The target was an SRPBCC family protein from Actinomycetota.

Target sequence: MLRRMDLTKYQHRDSVTVNAAPEAVYAVVADVTRIGELSPVCKRAQWTDDDHTRFTGDNETPERQWTTHCRVDVAEPGKEFAFINCGMDGTHELVRWSYTFAPAGDGTEVTEHWQVLPGYVEYVSGLAPGMDIEELLDGTVPRTKEGIAETLGNLKAVAES

Starting binder sequence: MKLRELLNSPLENWSKEELKEKGFKLKFLGKISKDTRVYEVYDTKSGNIDSVMAKINEEGKLRIKPINLDPGEGTFSKADKDFSEKDDDE

Folding the sequences together gives this model.
């Protein structure tokens, strides 16, 4: 009766080496107001609470604009910054984004990880049962891999300048 | 009218006939409530496709806004499969 989808193939990890200390690279990533320097899609972001546990991201492509609501999942300086994309209405946990930082000589190996969450399937199945979810997810993987590579390259450039 | 312009007109009310005349096809994807639907919208001139939320007023017209169903970088600018229209009762 319950629909179950294996989401292990709807993830991706990639890494870059940055010639800056882990805490310095972390500070760039964890300041969400700088996301527009990094992301090919998210043009700006703003904290929505004083404790910096929630933020919105304003996204733009040539075809469309939308705002997502996010919450911070992990904020360990110099080690990990992770957040959950809760979508446009904030009702489901759709995607987890994570940045981990490990010493690499005098610099840092930064790994970005993207993972679709079970809440995505619940959300889309509830509001759009006519959607072919597997086809949608299969199509987004290659674009997301490219976006991750671009974000990591921009992070390297920003953090080393 | 381009799909981007349709999606950036959240205060406009459209009949399905007006949308068809402007070159858009709709595929019903789901019903959220008595007056709110989710569609895929296909622009027949460009091949662009997106998902939208539509609120239906008392005249049966649609007020449309984008809903992002792509869990990645959020880009669905083109369909690479055949698009099939579908009415709300499906």
């Amino acid at each position: 009766m319950l629909r179950r989808m294996d989401l292990t193939k709807y993830q991706h990890r990639d890494s870059v080496t940055v010639n800056a200390a882990p805490e310095a690279v972390y500070a760039v990533v964890a300041d969400v107001t700088r996301i527009g320097e990094l992301s090919p899609v998210c043009k700006r972001a703003q904290w929505t609470d004083d404790d910096h546990t929630r933020f919105t991201g304003d996204n733009e492509t040539p075809e469309r604009q939308w705002t997502t609501h996010c919450r911070v999942d992990v904020a360990e300086p110099g080690k990990e910054f992770a957040f959950i994309n809760c979508g446009m209405d904030g009702t489901h946990e759709l995607v987890r984004w994570s940045y981990t930082f490990a010493p690499a000589g005098d610099g840092t190996e930064v790994t970005e990880h993207w993972q679709v969450l079970p809440g995505y399937v619940e959300y889309v199945s509830g509001l759009a049962p006519g959607m072919d979810i597997e086809e949608l997810l299969d199509g987004t993987v290659p674009r997301t891999k490219e976006g991750i590579a671009e974000t990591l390259g921009n992070l390297k450039a920003v953090a080393e300048s | 009218m381009k799909l981007r312009e349709l999606l950036n007109s959240p205060l406009e009310n459209w009949s399905k006939e007006e949308l068809k005349e402007k070159g858009f096809k709709l595929k019903f994807l789901g019903k959220i409530s008595k007056d709110t639907r989710v569609y895929e919208v296909y622009d027949t001139k460009s091949g662009n496709i997106d998902s939208v939320m539509a609120k239906i007023n008392e005249e049966g017209k649609l007020r449309i806004k984008p809903i992002n169903l792509d869990p990645g970088e959020g880009t669905f600018s083109k369909a690479d499969k055949d698009f099939s229209e579908k009415d709300d009762d499906e």

All structures and binding changes described here are computational predictions, not experimental observations.

## Variant 1

The binder replacements were asparagine 13 to glutamate, isoleucine 49 to lysine and glutamate 73 to tyrosine. Only Glu73, in a loop, had steady target contact, with Gly147. Predicted affinity was higher, and this became the working design. Tyr73 nestled among target Pro40, Val41, Trp97, Thr144 and Gly147, hydrogen-bonding to Thr151 and the Gly147 backbone. The other new residues made no lasting contact, so a ring suited to this partly nonpolar pocket was the likeliest, though not isolated, cause.

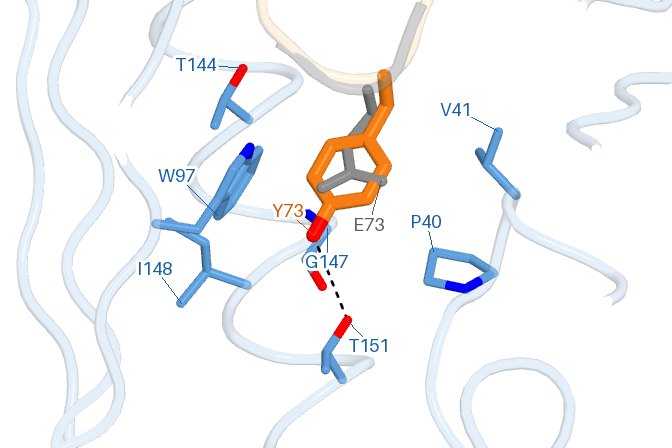
Binder glutamate 73 (gray) to tyrosine (orange), with target residues in blue, including Pro40, Val41, Trp97 and Thr151. The close-ups each come from a single predicted structure, whose polar contacts are dashed; the text goes by what most predictions agree on, which may be fewer bonds.

## Variant 2

Binder leucine 29 was changed to methionine, glutamate 40 to aspartate and leucine 69 to lysine. Leu29, on the first strand, lay against target Ala128, Gly130 and Met131; Glu40 grazed Met131; and the Leu69 backbone hydrogen-bonded to target Tyr120. The replacements were predicted to weaken binding greatly and were dropped. No reliable complex emerged, although a charge at position 69 may have been unwelcome in nonpolar surroundings.

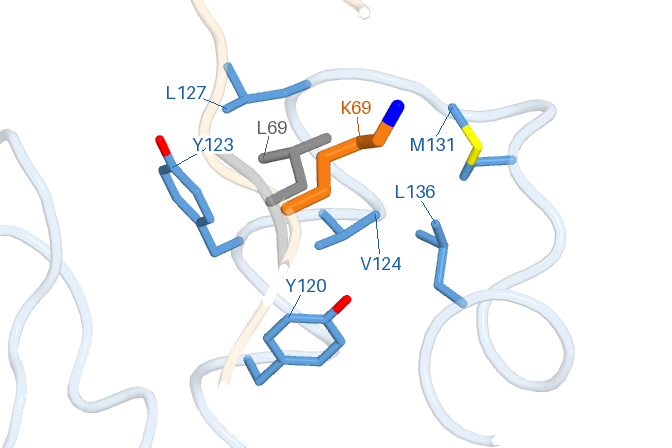
Binder leucine 69 to lysine, near target Tyr120, Val124, Leu127 and Met131.

## Variant 3

This variant combined leucine 29 to tryptophan, leucine 69 to valine and proline 71 to alanine. Leu29 and Leu69 sat as before, while binder Pro71 fitted among target Val116, Tyr120, Leu137 and Thr140. The modelled interaction got much weaker, so the working design stood. Ala71 kept proline's backbone hydrogen bond to target Trp114 but otherwise touched only Tyr120. Val69 reached target Val124 and Leu136, and Trp29 moved toward Met131 and Asp132. Binder Asp70 lost its bonds to target Thr140 and Arg143. Removing proline's bulk and rigidity plausibly contributed.

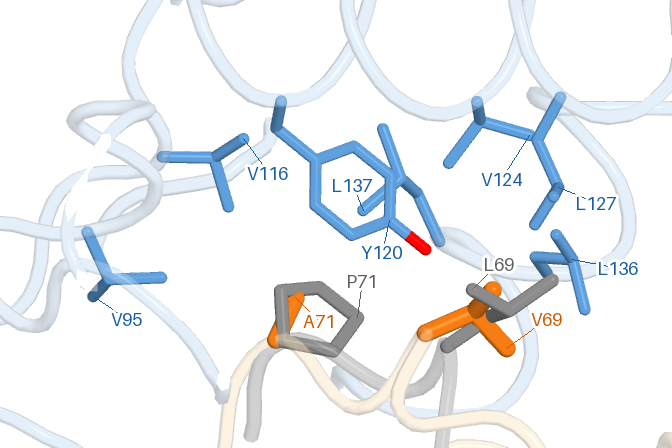
Binder proline 71 to alanine and leucine 69 to valine, near target Val116, Tyr120, Val124 and Leu137.

## Variant 4

Three loop replacements were made: asparagine 68 to tryptophan, leucine 69 to tryptophan and phenylalanine 76 to histidine. Asn68 had hydrogen-bonded to target Arg64 and touched Trp66, Leu69 had bonded to Tyr120, and Phe76 had rested on Glu63. Predicted affinity was far lower, and none was kept. The binder shifted, with Trp69 covering the target patch from Tyr123 to Leu136 and His76 meeting Arg143. Binder positions 68 and 74 both lost their hydrogen bonds to target Arg64, suggesting that adjacent bulky rings distorted the loop.

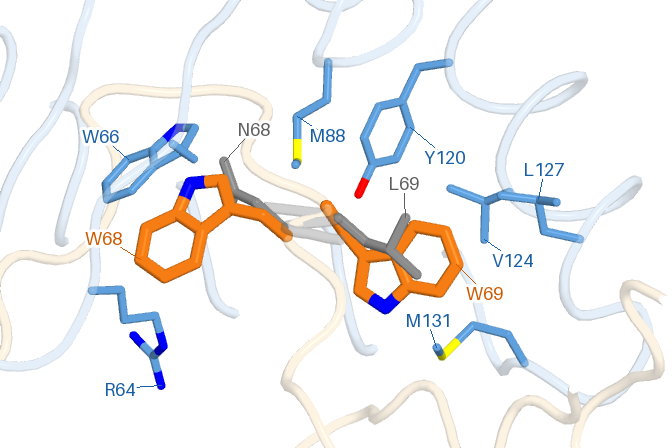
Binder leucine 69 and asparagine 68 to tryptophan, near target Arg64, Trp66, Val124 and Leu127.

## Variant 5

Binder tyrosine 73 went to serine, glycine 74 to aspartate and phenylalanine 76 to tyrosine. Tyr73 had occupied the pocket by target Trp97, the Gly74 backbone had bonded to Arg64, and Phe76 had touched Glu63. The modelled interaction became much weaker, and the variant was discarded. In a displaced binder, Ser73 met target Trp66, Asp74 lay against Trp97 and Tyr76 only brushed Trp66. Serine was probably too small to replace the anchoring ring.

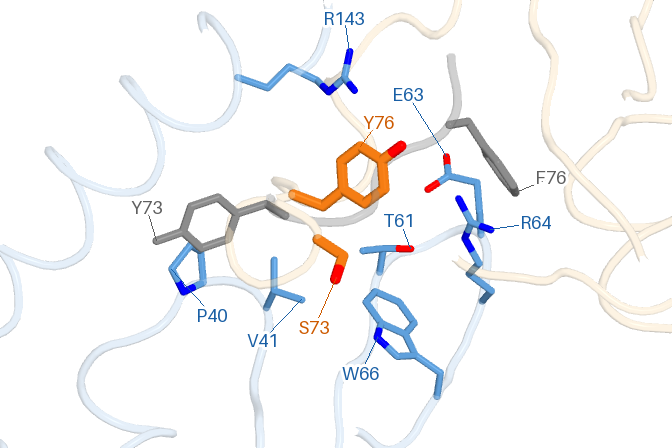
Binder tyrosine 73 to serine and phenylalanine 76 to tyrosine, near target Pro40, Val41, Glu63 and Trp66.

## Variant 6

The replacements were arginine 4 to lysine and glutamate 40 to isoleucine. Arg4, in the binder's first helix, touched target Pro62 and Glu63 and hydrogen-bonded to the Pro62 backbone; Glu40 skimmed Met131. Together they were predicted to weaken binding sharply, and neither was retained. Lys4 kept the packing without the hydrogen bond, and Ile40 had no steady partner. Binder Leu29 also lost target Ala128 and Gly130, a distant effect that the local contacts did not explain.

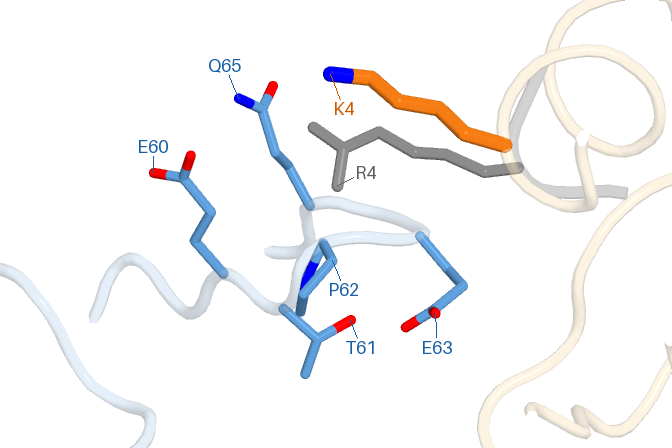
Binder arginine 4 to lysine, beside target Glu60, Pro62 and Glu63.

## Variant 7

Binder isoleucine 32 was changed to valine, lysine 34 to glutamate and leucine 69 to phenylalanine. Ile32 had touched target Leu127, Lys34 had no regular partner, and Leu69 had only its backbone bond to Tyr120. The modelled interaction got stronger, making this the working design. Phe69 kept that bond and spread across target Tyr123, Val124, Leu127, Ala128 and Met131, while Val32 only grazed Leu127 and Glu34 stayed clear. Covering this hydrophobic patch probably helped, although tryptophan had covered it in variant 4 without offsetting the disruption there.

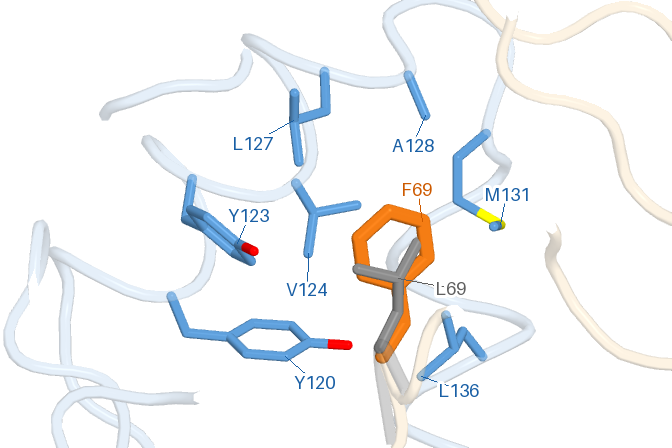
Binder leucine 69 to phenylalanine, near target Tyr123, Val124, Leu127 and Met131.

## Variant 8

This variant carried isoleucine 67 to leucine and phenylalanine 76 to leucine. Ile67 had no persistent target contact, and Phe76 lay against target Glu63. The pair was predicted to strengthen binding and entered the working design. Leu67 lightly touched target Met88 and Leu127, Leu76 stayed on Glu63, and binder Leu7 gained contact with target Arg64. These small adjustments did not clearly explain the gain.

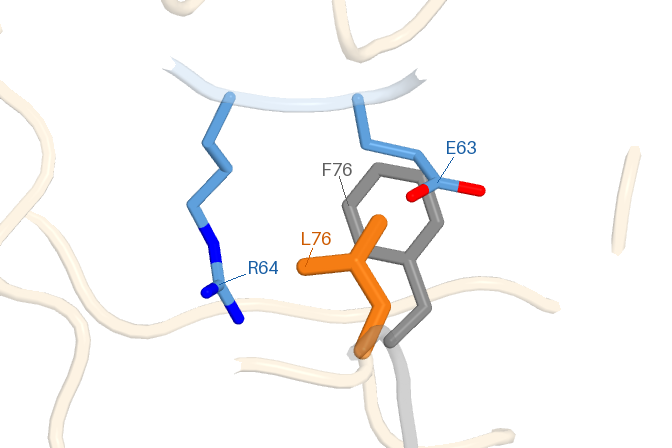
Binder phenylalanine 76 to leucine, beside target Glu63 and Arg64.

## Variant 9

Binder glycine 74 went to asparagine and leucine 76 to phenylalanine. Gly74 had bonded through its backbone to target Arg64, and Leu76 had touched Glu63. Predicted affinity was lower, leaving the working design unchanged. Asn74 hydrogen-bonded to target Arg64 and touched Trp66, while Phe76 reached both Glu63 and Arg64. The backbone bond and binder Leu7's contact with Arg64 disappeared, perhaps because larger residues crowded that arginine.

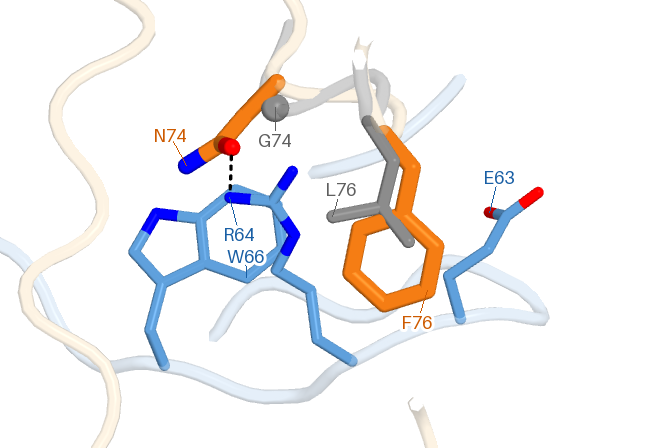
Binder glycine 74 to asparagine and leucine 76 to phenylalanine, near target Glu63, Arg64 and Trp66.

## Variant 10

The binder replacements were glutamate 40 to glutamine, tyrosine 73 to lysine and lysine 78 to leucine. Glu40 grazed target Met131, and Lys78 lacked steady contact. Tyr73 filled its pocket, by now also touching target Ile148 and hydrogen-bonding to Glu112. Binding was predicted to weaken drastically, and the variant was set aside. The binder had no dependable placement, most plausibly because lysine could not reproduce tyrosine's flat ring and hydroxyl.

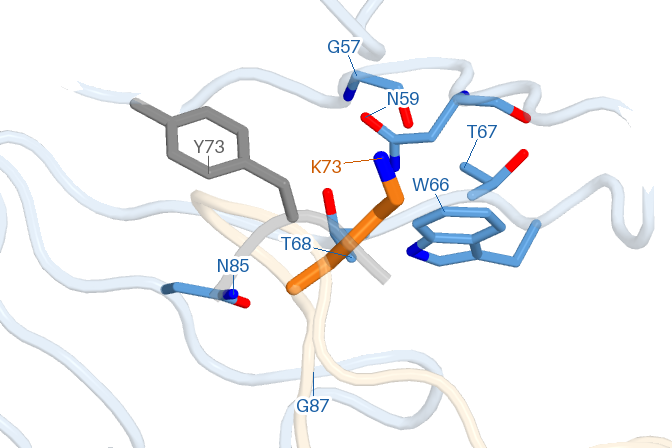
Binder tyrosine 73 to lysine, overlaid on the working design's pose, with target Asn59, Trp66, Thr68 and Asn85.

## Variant 11

Binder asparagine 68 was changed to aspartate, phenylalanine 69 to leucine and glycine 74 to asparagine. Asn68 and Gly74 had hydrogen-bonded to target Arg64, and Phe69 had covered the patch around Val124. The modelled interaction got weaker, so these were not carried forward. Asp68 bonded to target Trp66 instead, Asn74 made only glancing contacts, and Leu69 retained just the backbone bond to Tyr120. Lost hydrophobic coverage and a looser hold on target Arg64 could both have mattered.

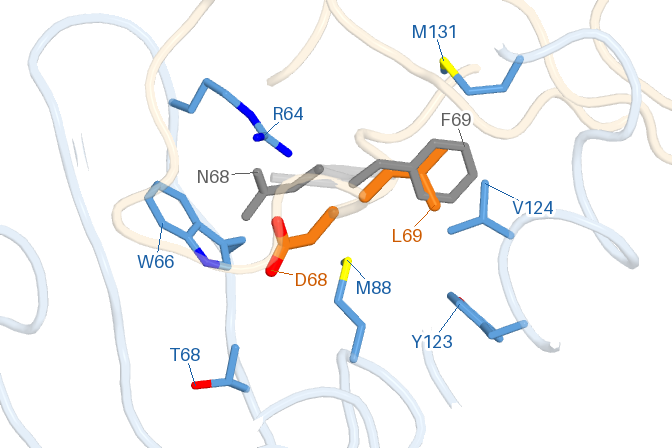
Binder phenylalanine 69 to leucine and asparagine 68 to aspartate, near target Arg64, Trp66, Tyr123 and Val124.

## Variant 12

This variant combined valine 38 to threonine, glycine 74 to asparagine and leucine 76 to phenylalanine. Val38, on the binder's second strand, touched target Leu127, while Gly74 and Leu76 engaged Arg64 and Glu63, respectively. The set was predicted to weaken binding and was not adopted. Thr38 traded packing for a hydrogen bond to the target Leu127 backbone. Asn74 and Phe76 behaved as in variant 9, so the new bond apparently did not compensate for them.

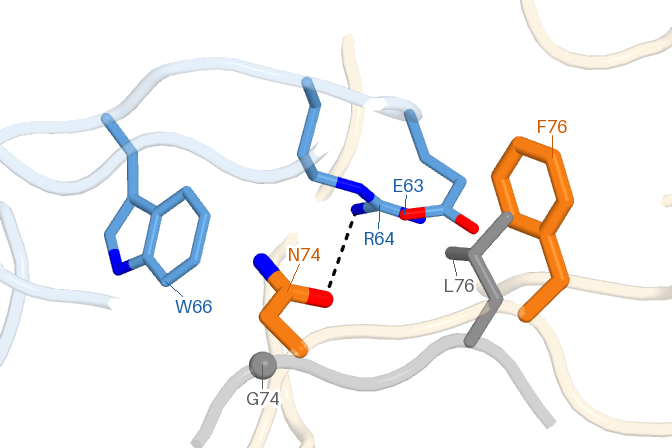
Binder glycine 74 to asparagine and leucine 76 to phenylalanine, beside target Glu63, Arg64 and Trp66.

## Variant 13

Binder valine 38 went to tyrosine, glycine 74 to glutamine and leucine 76 to alanine. The original residues met target Leu127, Arg64 and Glu63, respectively. Predicted affinity was much lower, and the working design was retained. Without a trustworthy complex the cause remained unclear, though added bulk at positions 38 and 74 might have clashed.

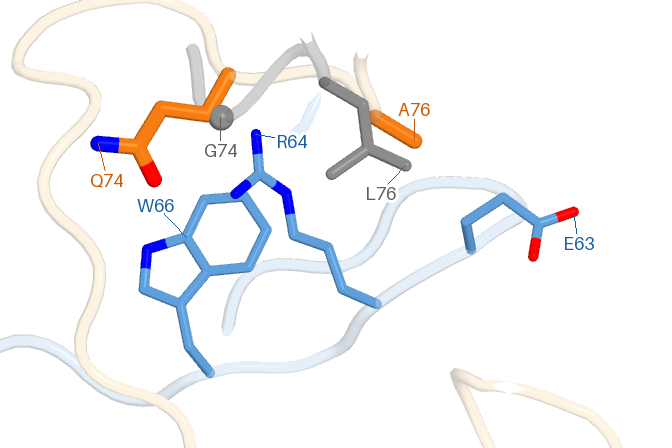
Binder glycine 74 to glutamine and leucine 76 to alanine, near target Glu63, Arg64 and Trp66.

## Variant 14

The replacements were leucine 29 to asparagine and aspartate 70 to asparagine. Leu29 lay along target Ala128, Gly130 and Met131, with a backbone bond to Gly130, and Asp70 hydrogen-bonded to Thr140. The modelled interaction was weaker, and both were dropped. The asparagines preserved those contacts, although binder Leu7 lost target Arg64. The cost may have come from polarity against a nonpolar surface at position 29, or from lost charge near target Arg143 at position 70.

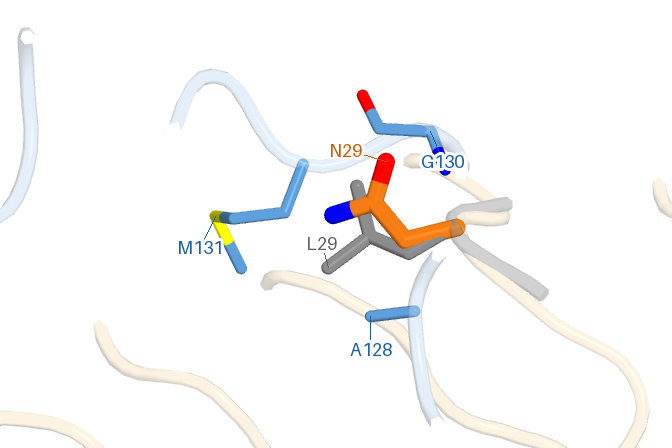
Binder leucine 29 to asparagine, beside target Ala128, Gly130 and Met131.

## Variant 15

Binder leucine 67 was changed to methionine, tyrosine 73 to leucine and leucine 76 to glycine. Leu67 had brushed target Met88 and Leu127, Tyr73 had filled its pocket, and Leu76 had touched Glu63. Predicted affinity fell steeply, and the variant was discarded. The binder moved: Leu73 touched only target Val41 and Trp66, Gly76 bonded to Tyr99, and Met67 made slight contacts. With tyrosine's hydrogen bonds gone, hydrophobicity alone seemed insufficient at position 73.

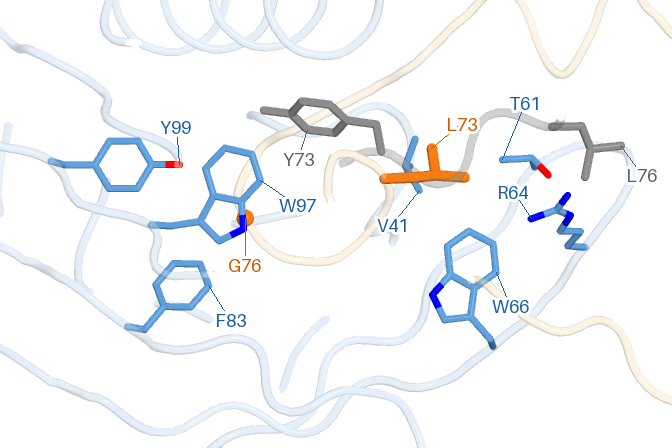
Binder tyrosine 73 to leucine and leucine 76 to glycine, near target Val41, Trp66, Trp97 and Tyr99.

## Final design and target preferences

Variant 8 was the best overall, carrying the replacements from variants 1 and 7 as well as its own. Its interface was confidently modelled, and its predicted affinity was far higher than the starting binder's.

Final binder sequence: MKLRELLNSPLEEWSKEELKEKGFKLKFLGKVSEDTRVYEVYDTKSGNKDSVMAKINEEGKLRIKPLNFDPGYGTLSKADKDFSEKDDDE

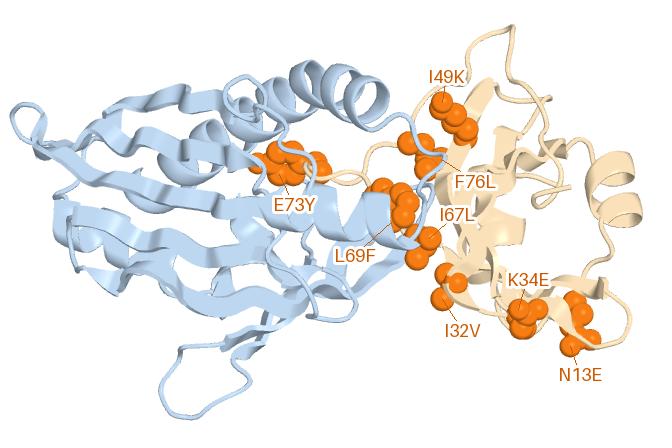
The final complex, with the target pale blue, the binder pale orange and side chains differing from the start as orange spheres.

The predictions favored an interface centered on binder loop positions 68 to 76, although replacements were always tested in groups. Position 73 suited tyrosine, with its ring in the target pocket by Val41 and Trp97 and hydrogen bonds to Glu112, Gly147 and Thr151. Position 69 suited phenylalanine over the hydrophobic target patch around Val124 and Leu127, and position 71 suited proline against Val116, Tyr120 and Leu137.

Target Arg64 was best held by hydrogen bonds from binder Asn68 and Gly74 and a salt bridge from Asp50. Binder Asp70 bonded to target Thr140, nonpolar Leu29 and Val38 covered the target stretch from Leu127 to Met131, and Arg4 and Leu76 flanked target Glu63.

The predictions argued against replacing binder Tyr73, shrinking Pro71, adding a side chain at 74, placing charge at 69 or crowding 68 and 69 with tryptophans. Extra contacts did not raise predicted affinity when they came at the expense of these anchors.